# Reading a Minibinder's Interface with an Arginine Repressor

An arginine does double duty on the target, an arginine repressor from Spirochaetota: it pairs with an aspartate of the starting minibinder while lying against one of its phenylalanines. All structures and binding effects described here are computed, and none has been measured.

Target sequence: MKERLARLKAVRKLIKTYRIESQETLLGYLQKEGFLVTQATLSRDLKLLKVGKISDGHNNYVYSLPGDDERQETERTYIHDFLRGYISIEWSSNLVVIKTYSGHSDSVALAVDNLGLDDVLGTFSGRDNAVLVVLREGFSGEDFMNRMKESIPELED

Starting binder, 85 residues: GEAEREARARAWRRRQFEPILERAVPQVDRILAAGSGEAEEQLDALLLEVLEQVAALFDGSKDSDQRFEFLVAVTETFERAIAAN

Predicted complex (target, then binder):
Amino acid sequence: MKERLARLKAVRKLIKTYRIESQETLLGYLQKEGFLVTQATLSRDLKLLKVGKISDGHNNYVYSLPGDDERQETERTYIHDFLRGYISIEWSSNLVVIKTYSGHSDSVALAVDNLGLDDVLGTFSGRDNAVLVVLREGFSGEDFMNRMKESIPELED
Amino acid sequence: GEAEREARARAWRRRQFEPILERAVPQVDRILAAGSGEAEEQLDALLLEVLEQVAALFDGSKDSDQRFEFLVAVTETFERAIAAN
């Protein structure tokens, strides 16, 4: 009884924490944590938790919990819109200016608004080629860049 | 809107969940009272059956947090019922 509960908690945690592409890999993680489970037992656990597989955007599939795949898919869409549209990012104190390709300012602004950054007060797009990001008091453009790089690793350069 | 529909769905699943637990506890008691050498196997089979009934409440639902809450509650309820005997 207690081992089953501990195992279900471990399975859920591992799927939320790691990119797991197969049940064999998941079983390996569980064995490292001290669980002695068969593939049949693990398959039942996955069914009970309603674990599915989603695309990772690179032609691979990883385990995911219900609801997590919808959020990831929406976030990837905003990340894609940002990367497709931006040219450069510069700031002065709590004001960030993002230059965009012509016609992309609205989609870039929307992407910033929806990436869930707590320091962003709001965005304004202008002349179809620029976005002004206003940050909340106490945050700088450097803070914004660091959080953006966490969400969009491609920005590290 | 959508938040209200989700809140109603969560409330509905909780109302369905409570009777499932209520029916399960007497079955635990009966298995233990029988004193069979198969009691552990019978309890494991019952637990899995109850967990599958609970999981069915979430057909079409993406609410993994409530699903897990109920699975934990079933397991803890079984442990309490066993300890009471």
């Amino acid at each position: 009884m207690k081992e089953r509960l501990a195992r279900l908690k471990a399975v859920r945690k591992l799927i939320k924490t790691y990119r797991i592409e197969s049940q064999e890999t998941l079983l390996g993680y569980l064995q490292k944590e001290g669980f002695l489970v068969t593939q049949a037992t693990l398959s039942r656990d996955l069914k009970l938790l309603k674990v599915g597989k989603i695309s990772d955007g690179h032609n691979n599939y990883v385990y995911s919990l219900p609801g997590d795949d919808e959020r990831q898919e929406t976030e990837r869409t905003y990340i894609h819109d940002f990367l497709r549209g931006y040219i450069s990012i510069e700031w002065s104190s709590n004001l960030v200016v993002i230059k965009t390709y012509s016609g992309h300012s609205d989609s870039v602004a929307l992407a910033v608004d929806n990436l869930g950054l707590d320091d962003v007060l709001g965005t304004f797009s202008g002349r179809d080629n620029a976005v002004l990001v206003v940050l909340r008091e106490g945050f700088s453009g450097e803070d914004f860049m660091n959080r953006m790089k966490e969400s969009i690793p491609e920005l590290e350069d | 809107g959508e938040a209200e529909r989700e809140a109603r769905a969560r409330a509905w699943r909780r109302r369905q969940f409570e009777p499932i637990l209520e029916r399960a506890v007497p079955q635990v008691d009966r298995i233990l009272a029988a004193g069979s050498g198969e009691a552990e196997e019978q309890l494991d089979a019952l637990l899995l059956e109850v967990l599958e009934q609970v999981a069915a409440l979430f057909d079409g639902s993406k609410d993994s947090d409530q699903r897990f809450e109920f699975l934990v509650a079933v397991t803890e309820t079984f442990e309490r019922a066993i300890a009471a005997n």

Each variant is made from, and compared with, the best design so far, called the reference.

## S64H

Q: Binder S64, in helix 3, touches target P66 and hydrogen-bonds to its backbone. Is S64H predicted to be better, worse or tied?

A: Worse. No reliable binding pose emerges, perhaps because an imidazole ring cannot fit where serine does.

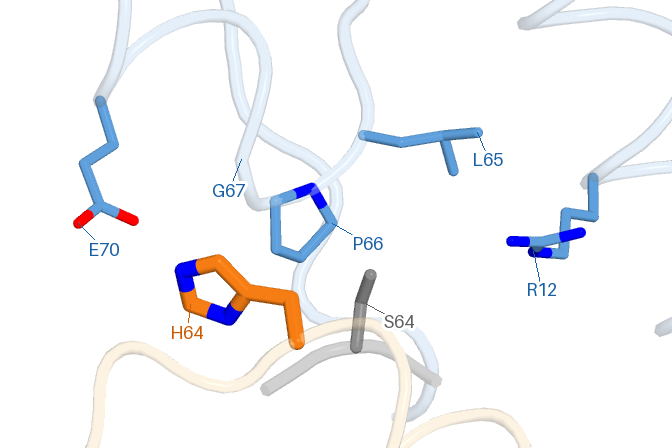
S64H is shown with the old side chain gray, the new one orange, and target R12, L65, P66, G67 and E70 blue. Dashes in these pictures mark polar contacts in a single prediction; the text goes by what most predictions agree on, which may be fewer bonds.

## V72W

Q: Binder V72, in helix 3, rests against target L5. Is V72W predicted to bind more strongly?

A: No, predicted binding weakens, and the binder's placement becomes uncertain. Tryptophan is probably too bulky here.

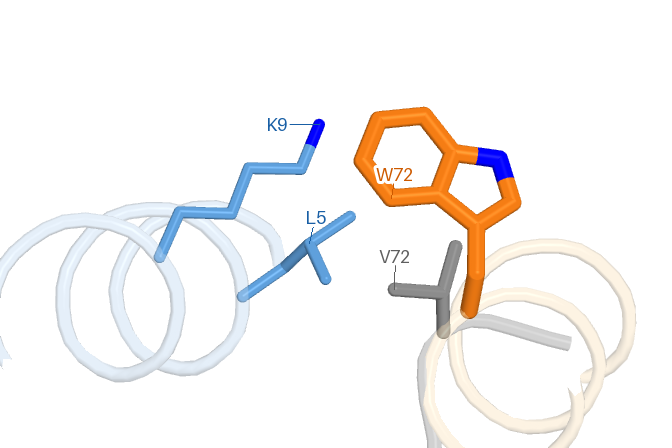
V72W is overlaid on the earlier pose, beside target L5 and K9.

## F68D

Q: Binder F68, in helix 3, nestles among target L8, K9, R12 and L49. Is F68D modelled as beneficial, detrimental or neutral?

A: Detrimental, with no dependable pose. Despite the basic neighbours, aspartate likely cannot replace a ring that covers nonpolar surface.

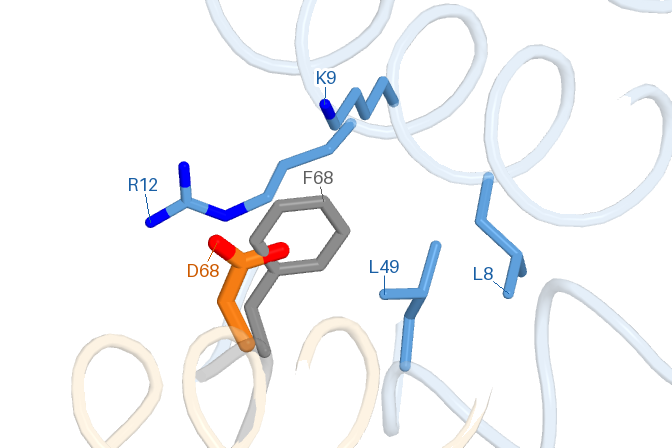
F68D is overlaid on the earlier pose, among target L8, K9, R12 and L49.

## Q16E

Q: Binder Q16, in helix 1, makes no consistent target contact. Can I order Q16E without expecting to lose binding?

A: Yes, predicted binding improves greatly, and this variant becomes the reference. E16 has no lasting target contact either. Elsewhere, binder D65 gains a salt bridge to target K16, and binder F78 meets target M1. Binder K62 leaves target P66, binder S64 loses its hydrogen bond to that proline, and binder F68 leaves target L49. Added negative charge may suit this basic site, but no direct contact explains the gain.

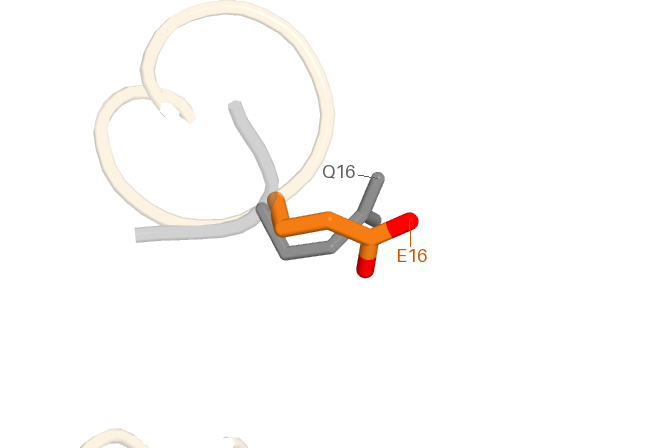
Q16E is shown with no target residue near enough to draw.

## L48F

Q: Binder L48, in helix 2, now lies against target R4. Does L48F come out better, worse or tied in the prediction?

A: Worse. The ring touches target R4, R44 and L48, so the contacts alone do not explain the decline.

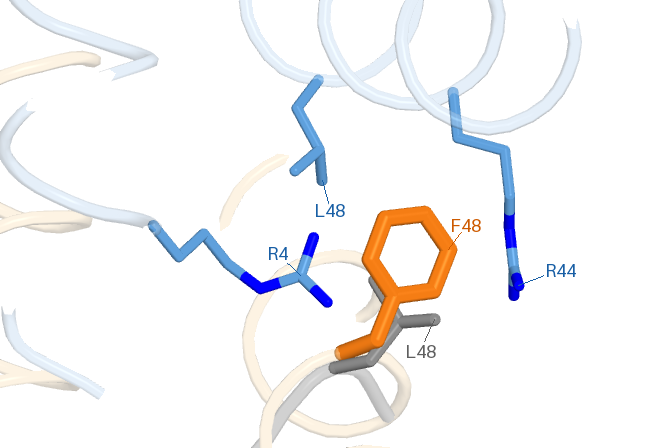
L48F appears beside target R4, R44 and L48.

## D65Q

Q: Binder D65, in helix 3, forms salt bridges with target R12 and K16. Is D65Q a stronger binder in the model?

A: No, it is predicted to be weaker. Glutamine hydrogen-bonds to target R12, which probably cannot make up for the lost charge pairing.

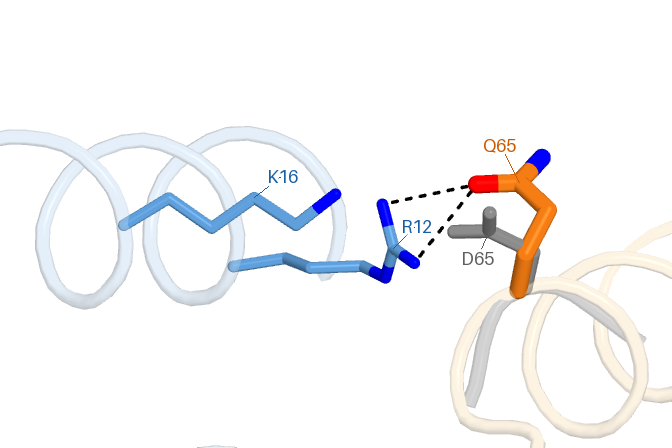
D65Q appears with target R12 and K16.

## D65A

Q: D65A removes the same binder carboxylate that pairs with target R12 and K16. Is its predicted effect beneficial, detrimental or neutral?

A: Detrimental. Alanine only grazes target R12. Together with D65Q, this suggests that the negative charge matters.

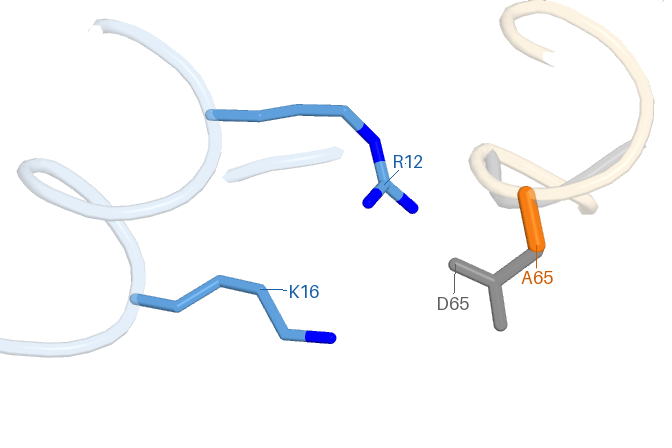
D65A appears with target R12 and K16.

## K62R

Q: Binder K62, in a loop, touches target G67 and forms a salt bridge with target E70. Can I choose K62R and expect to keep binding?

A: Yes, predicted binding holds steady, and the reference stays. Arginine keeps those contacts and adds a salt bridge to target D69, which may be worth little when water competes.

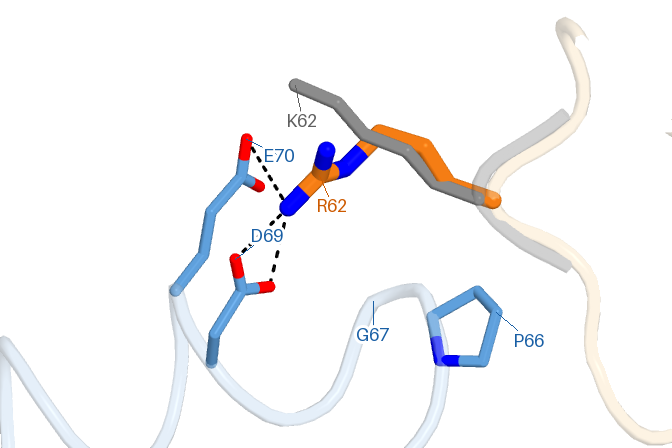
K62R is shown near target P66, G67, D69 and E70.

## T75F

Q: Binder T75, in helix 3, touches target L5. Which tag fits the prediction for T75F: better, worse or tie?

A: Tie, so it is not kept. The ring reaches target M1, R4, L5 and L8, and binder F68 regains target L49. However, binder V72 loses target L5 and binder K62 loses target G67, so gains and losses may cancel.

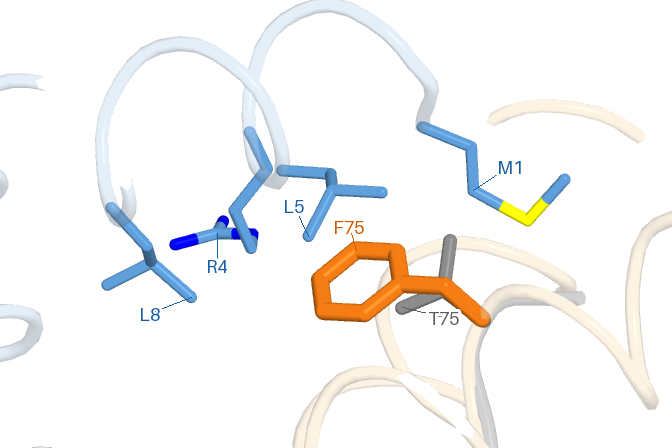
T75F is shown among target M1, R4, L5 and L8.

## S64Y

Q: Binder S64 still sits against target P66. Is S64Y expected to bind more strongly?

A: No, predicted binding is far weaker, and no trustworthy pose is found. As with histidine, the likely problem is a ring in a tight space.

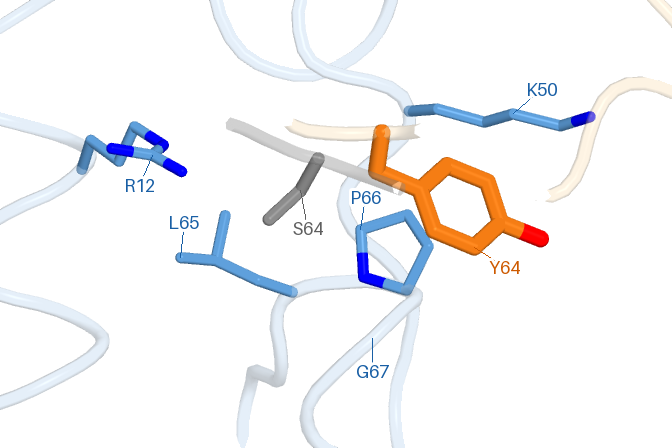
S64Y appears near target R12, K50, L65, P66 and G67.

## Q66R

Q: Binder Q66, in helix 3, has no stable target partner. Is Q66R computed to be beneficial, detrimental or neutral?

A: Neutral, leaving the reference unchanged. Arginine finds no partner either, which probably explains the tolerance.

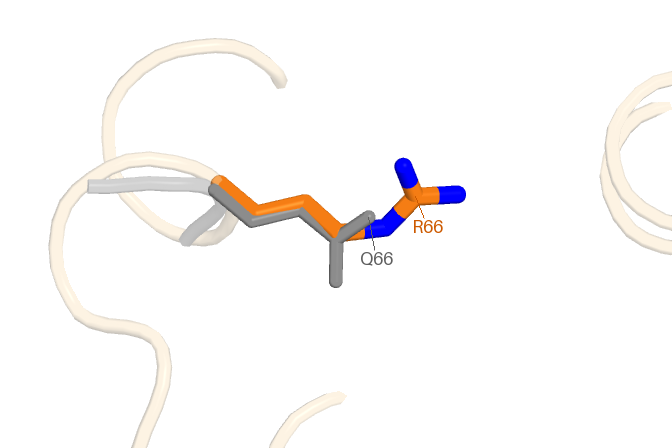
Q66R is shown with no target residue within drawing range.

## E79Y

Q: Binder E79, in helix 3, leans on target K2. Can I order E79Y without a predicted loss?

A: No, modelled binding drops sharply. Tyrosine touches target M1 and K2 and hydrogen-bonds to their backbones. Binder L43 and D44 also reach target M1, and binder F68 regains target L49. These added contacts leave the loss unexplained.

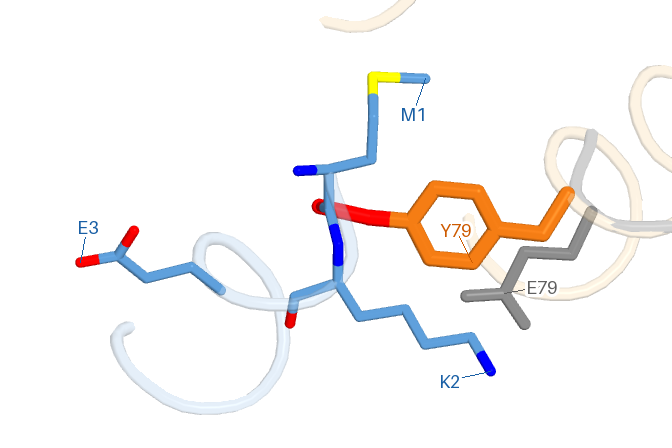
E79Y appears beside target M1, K2 and E3.

## E18R

Q: Binder E18, in helix 1, makes no sustained target contact. Is the prediction for E18R better, worse or a tie?

A: Much worse. Arginine also lacks a steady partner, while binder L48 gains target R44, binder F68 gains target L49, and binder E79 hydrogen-bonds to the backbone of target K2. Longer-range repulsion from the basic site is plausible, although Q66R shows that added positive charge is not always penalized.

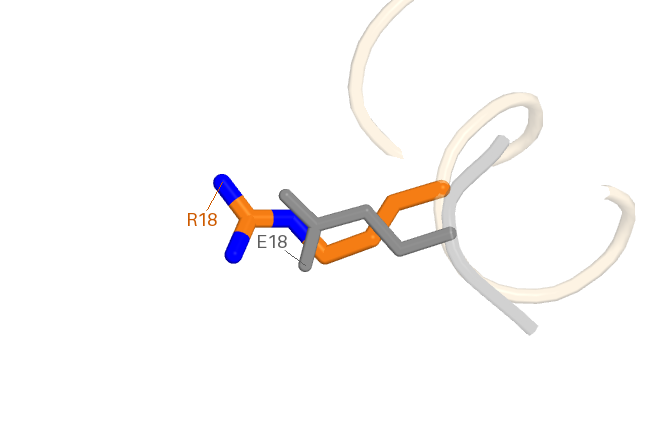
E18R is shown with no target residue close enough to include.

## L47H

Q: Binder L47, in helix 2, contacts target M1. Is L47H predicted to be a stronger binder?

A: Yes, stronger in the model, and it becomes the reference. Histidine stays against target M1 and hydrogen-bonds to target R4. That arginine also gains a backbone hydrogen bond with binder D44 and contact with binder L51. Binder K62 loses target G67 and binder L71 loses target L48, but the new polar bonds seem to outweigh this.

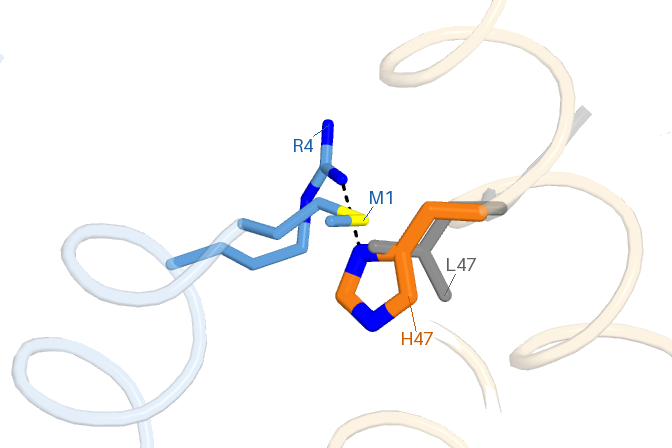
L47H appears with target M1 and R4.

## L51Y

Q: Binder L51, in helix 2, lies against target R4 and L48. Which predicted label suits L51Y: beneficial, detrimental or neutral?

A: Strongly detrimental. The binder shifts, bringing tyrosine to target K50 and binder E40 and D44 into salt bridges with target R44. Helix 2 loses contacts with target M1 and R4, suggesting that the larger ring unseats it.

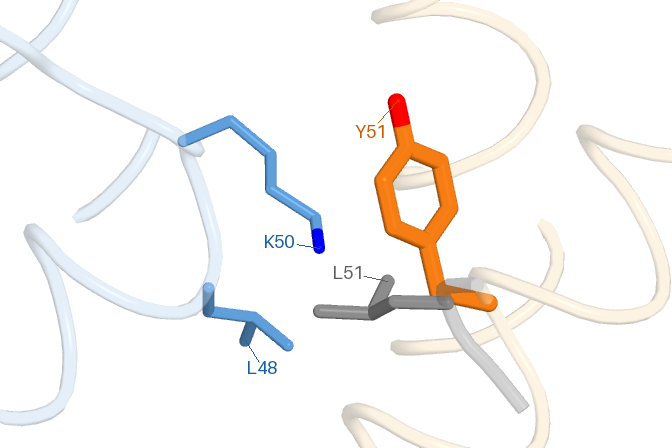
L51Y is shown near target L48 and K50, with the old binder overlaid on the new pose.

## A55Y

Q: Binder A55, in helix 2, touches target L48. Can I pick A55Y and expect binding to hold?

A: No, predicted binding falls steeply. Tyrosine touches target K50 and hydrogen-bonds to the backbone of target L48, but the pose moves. Binder D44 pairs with target R44, and binder H47 trades target M1 and R4 for target L48. The previous pose probably lacks room for the ring.

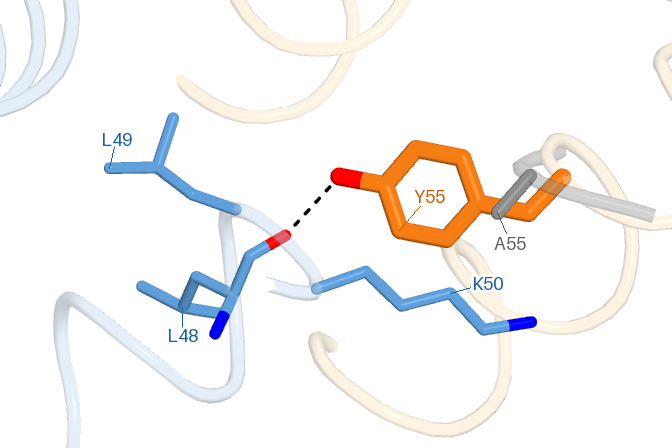
A55Y is shown near target L48, L49 and K50, with the old binder overlaid on the new pose.

## E79K

Q: Binder E79 still contacts target K2. Is E79K modelled as better, worse or tied?

A: Tied, and not carried forward. Lysine makes no persistent target contact. The acid thus seems dispensable, so the E79Y penalty more likely comes from tyrosine itself.

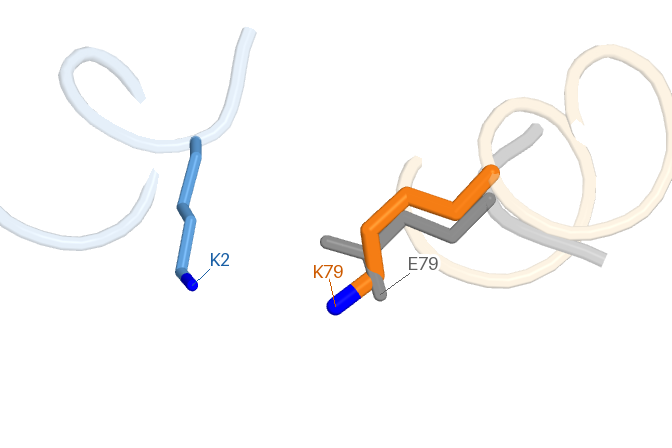
E79K appears beside target K2.

## The resulting design

The best design carries Q16E and L47H. It is predicted to bind far better than the start, with a confidently modelled interface.

Final sequence: GEAEREARARAWRRREFEPILERAVPQVDRILAAGSGEAEEQLDALHLEVLEQVAALFDGSKDSDQRFEFLVAVTETFERAIAAN

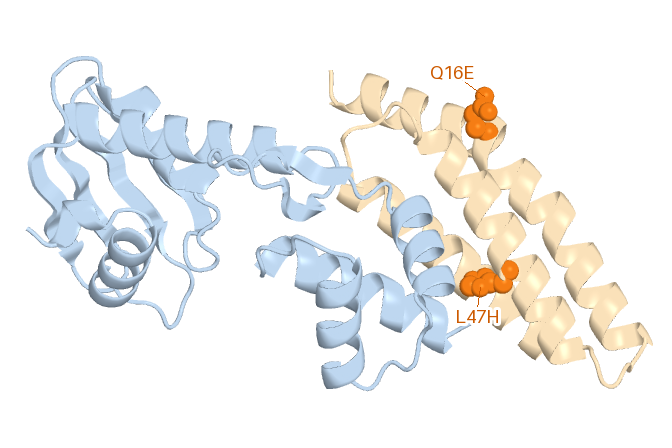
The final complex shows the target in pale blue, the binder in pale orange and the mutated side chains as orange spheres.

## What this target wants from a binder

Along binder helix 3, the predictions favor a nonpolar ring at 68 against target L5, L8, K9 and R12, and an acid at 65 facing target R12 and K16. They prefer compact residues at binder 64 and 72, beside target P66 and L5 respectively. Binder F78 and I82 cover target M1, though neither is varied here.

Along binder helix 2, they favor histidine at 47 for its hydrogen bond to target R4, with leucine at 51 and alanine at 55 against target L48. Away from the interface, they favor glutamate at binder 16 and 18.

They disfavor the larger rings tried at binder 48, 51, 55, 64, 72 and 79, along with a neutral residue at 65, aspartate at 68 and arginine at 18. Extra contacts alone are a poor guide to predicted binding.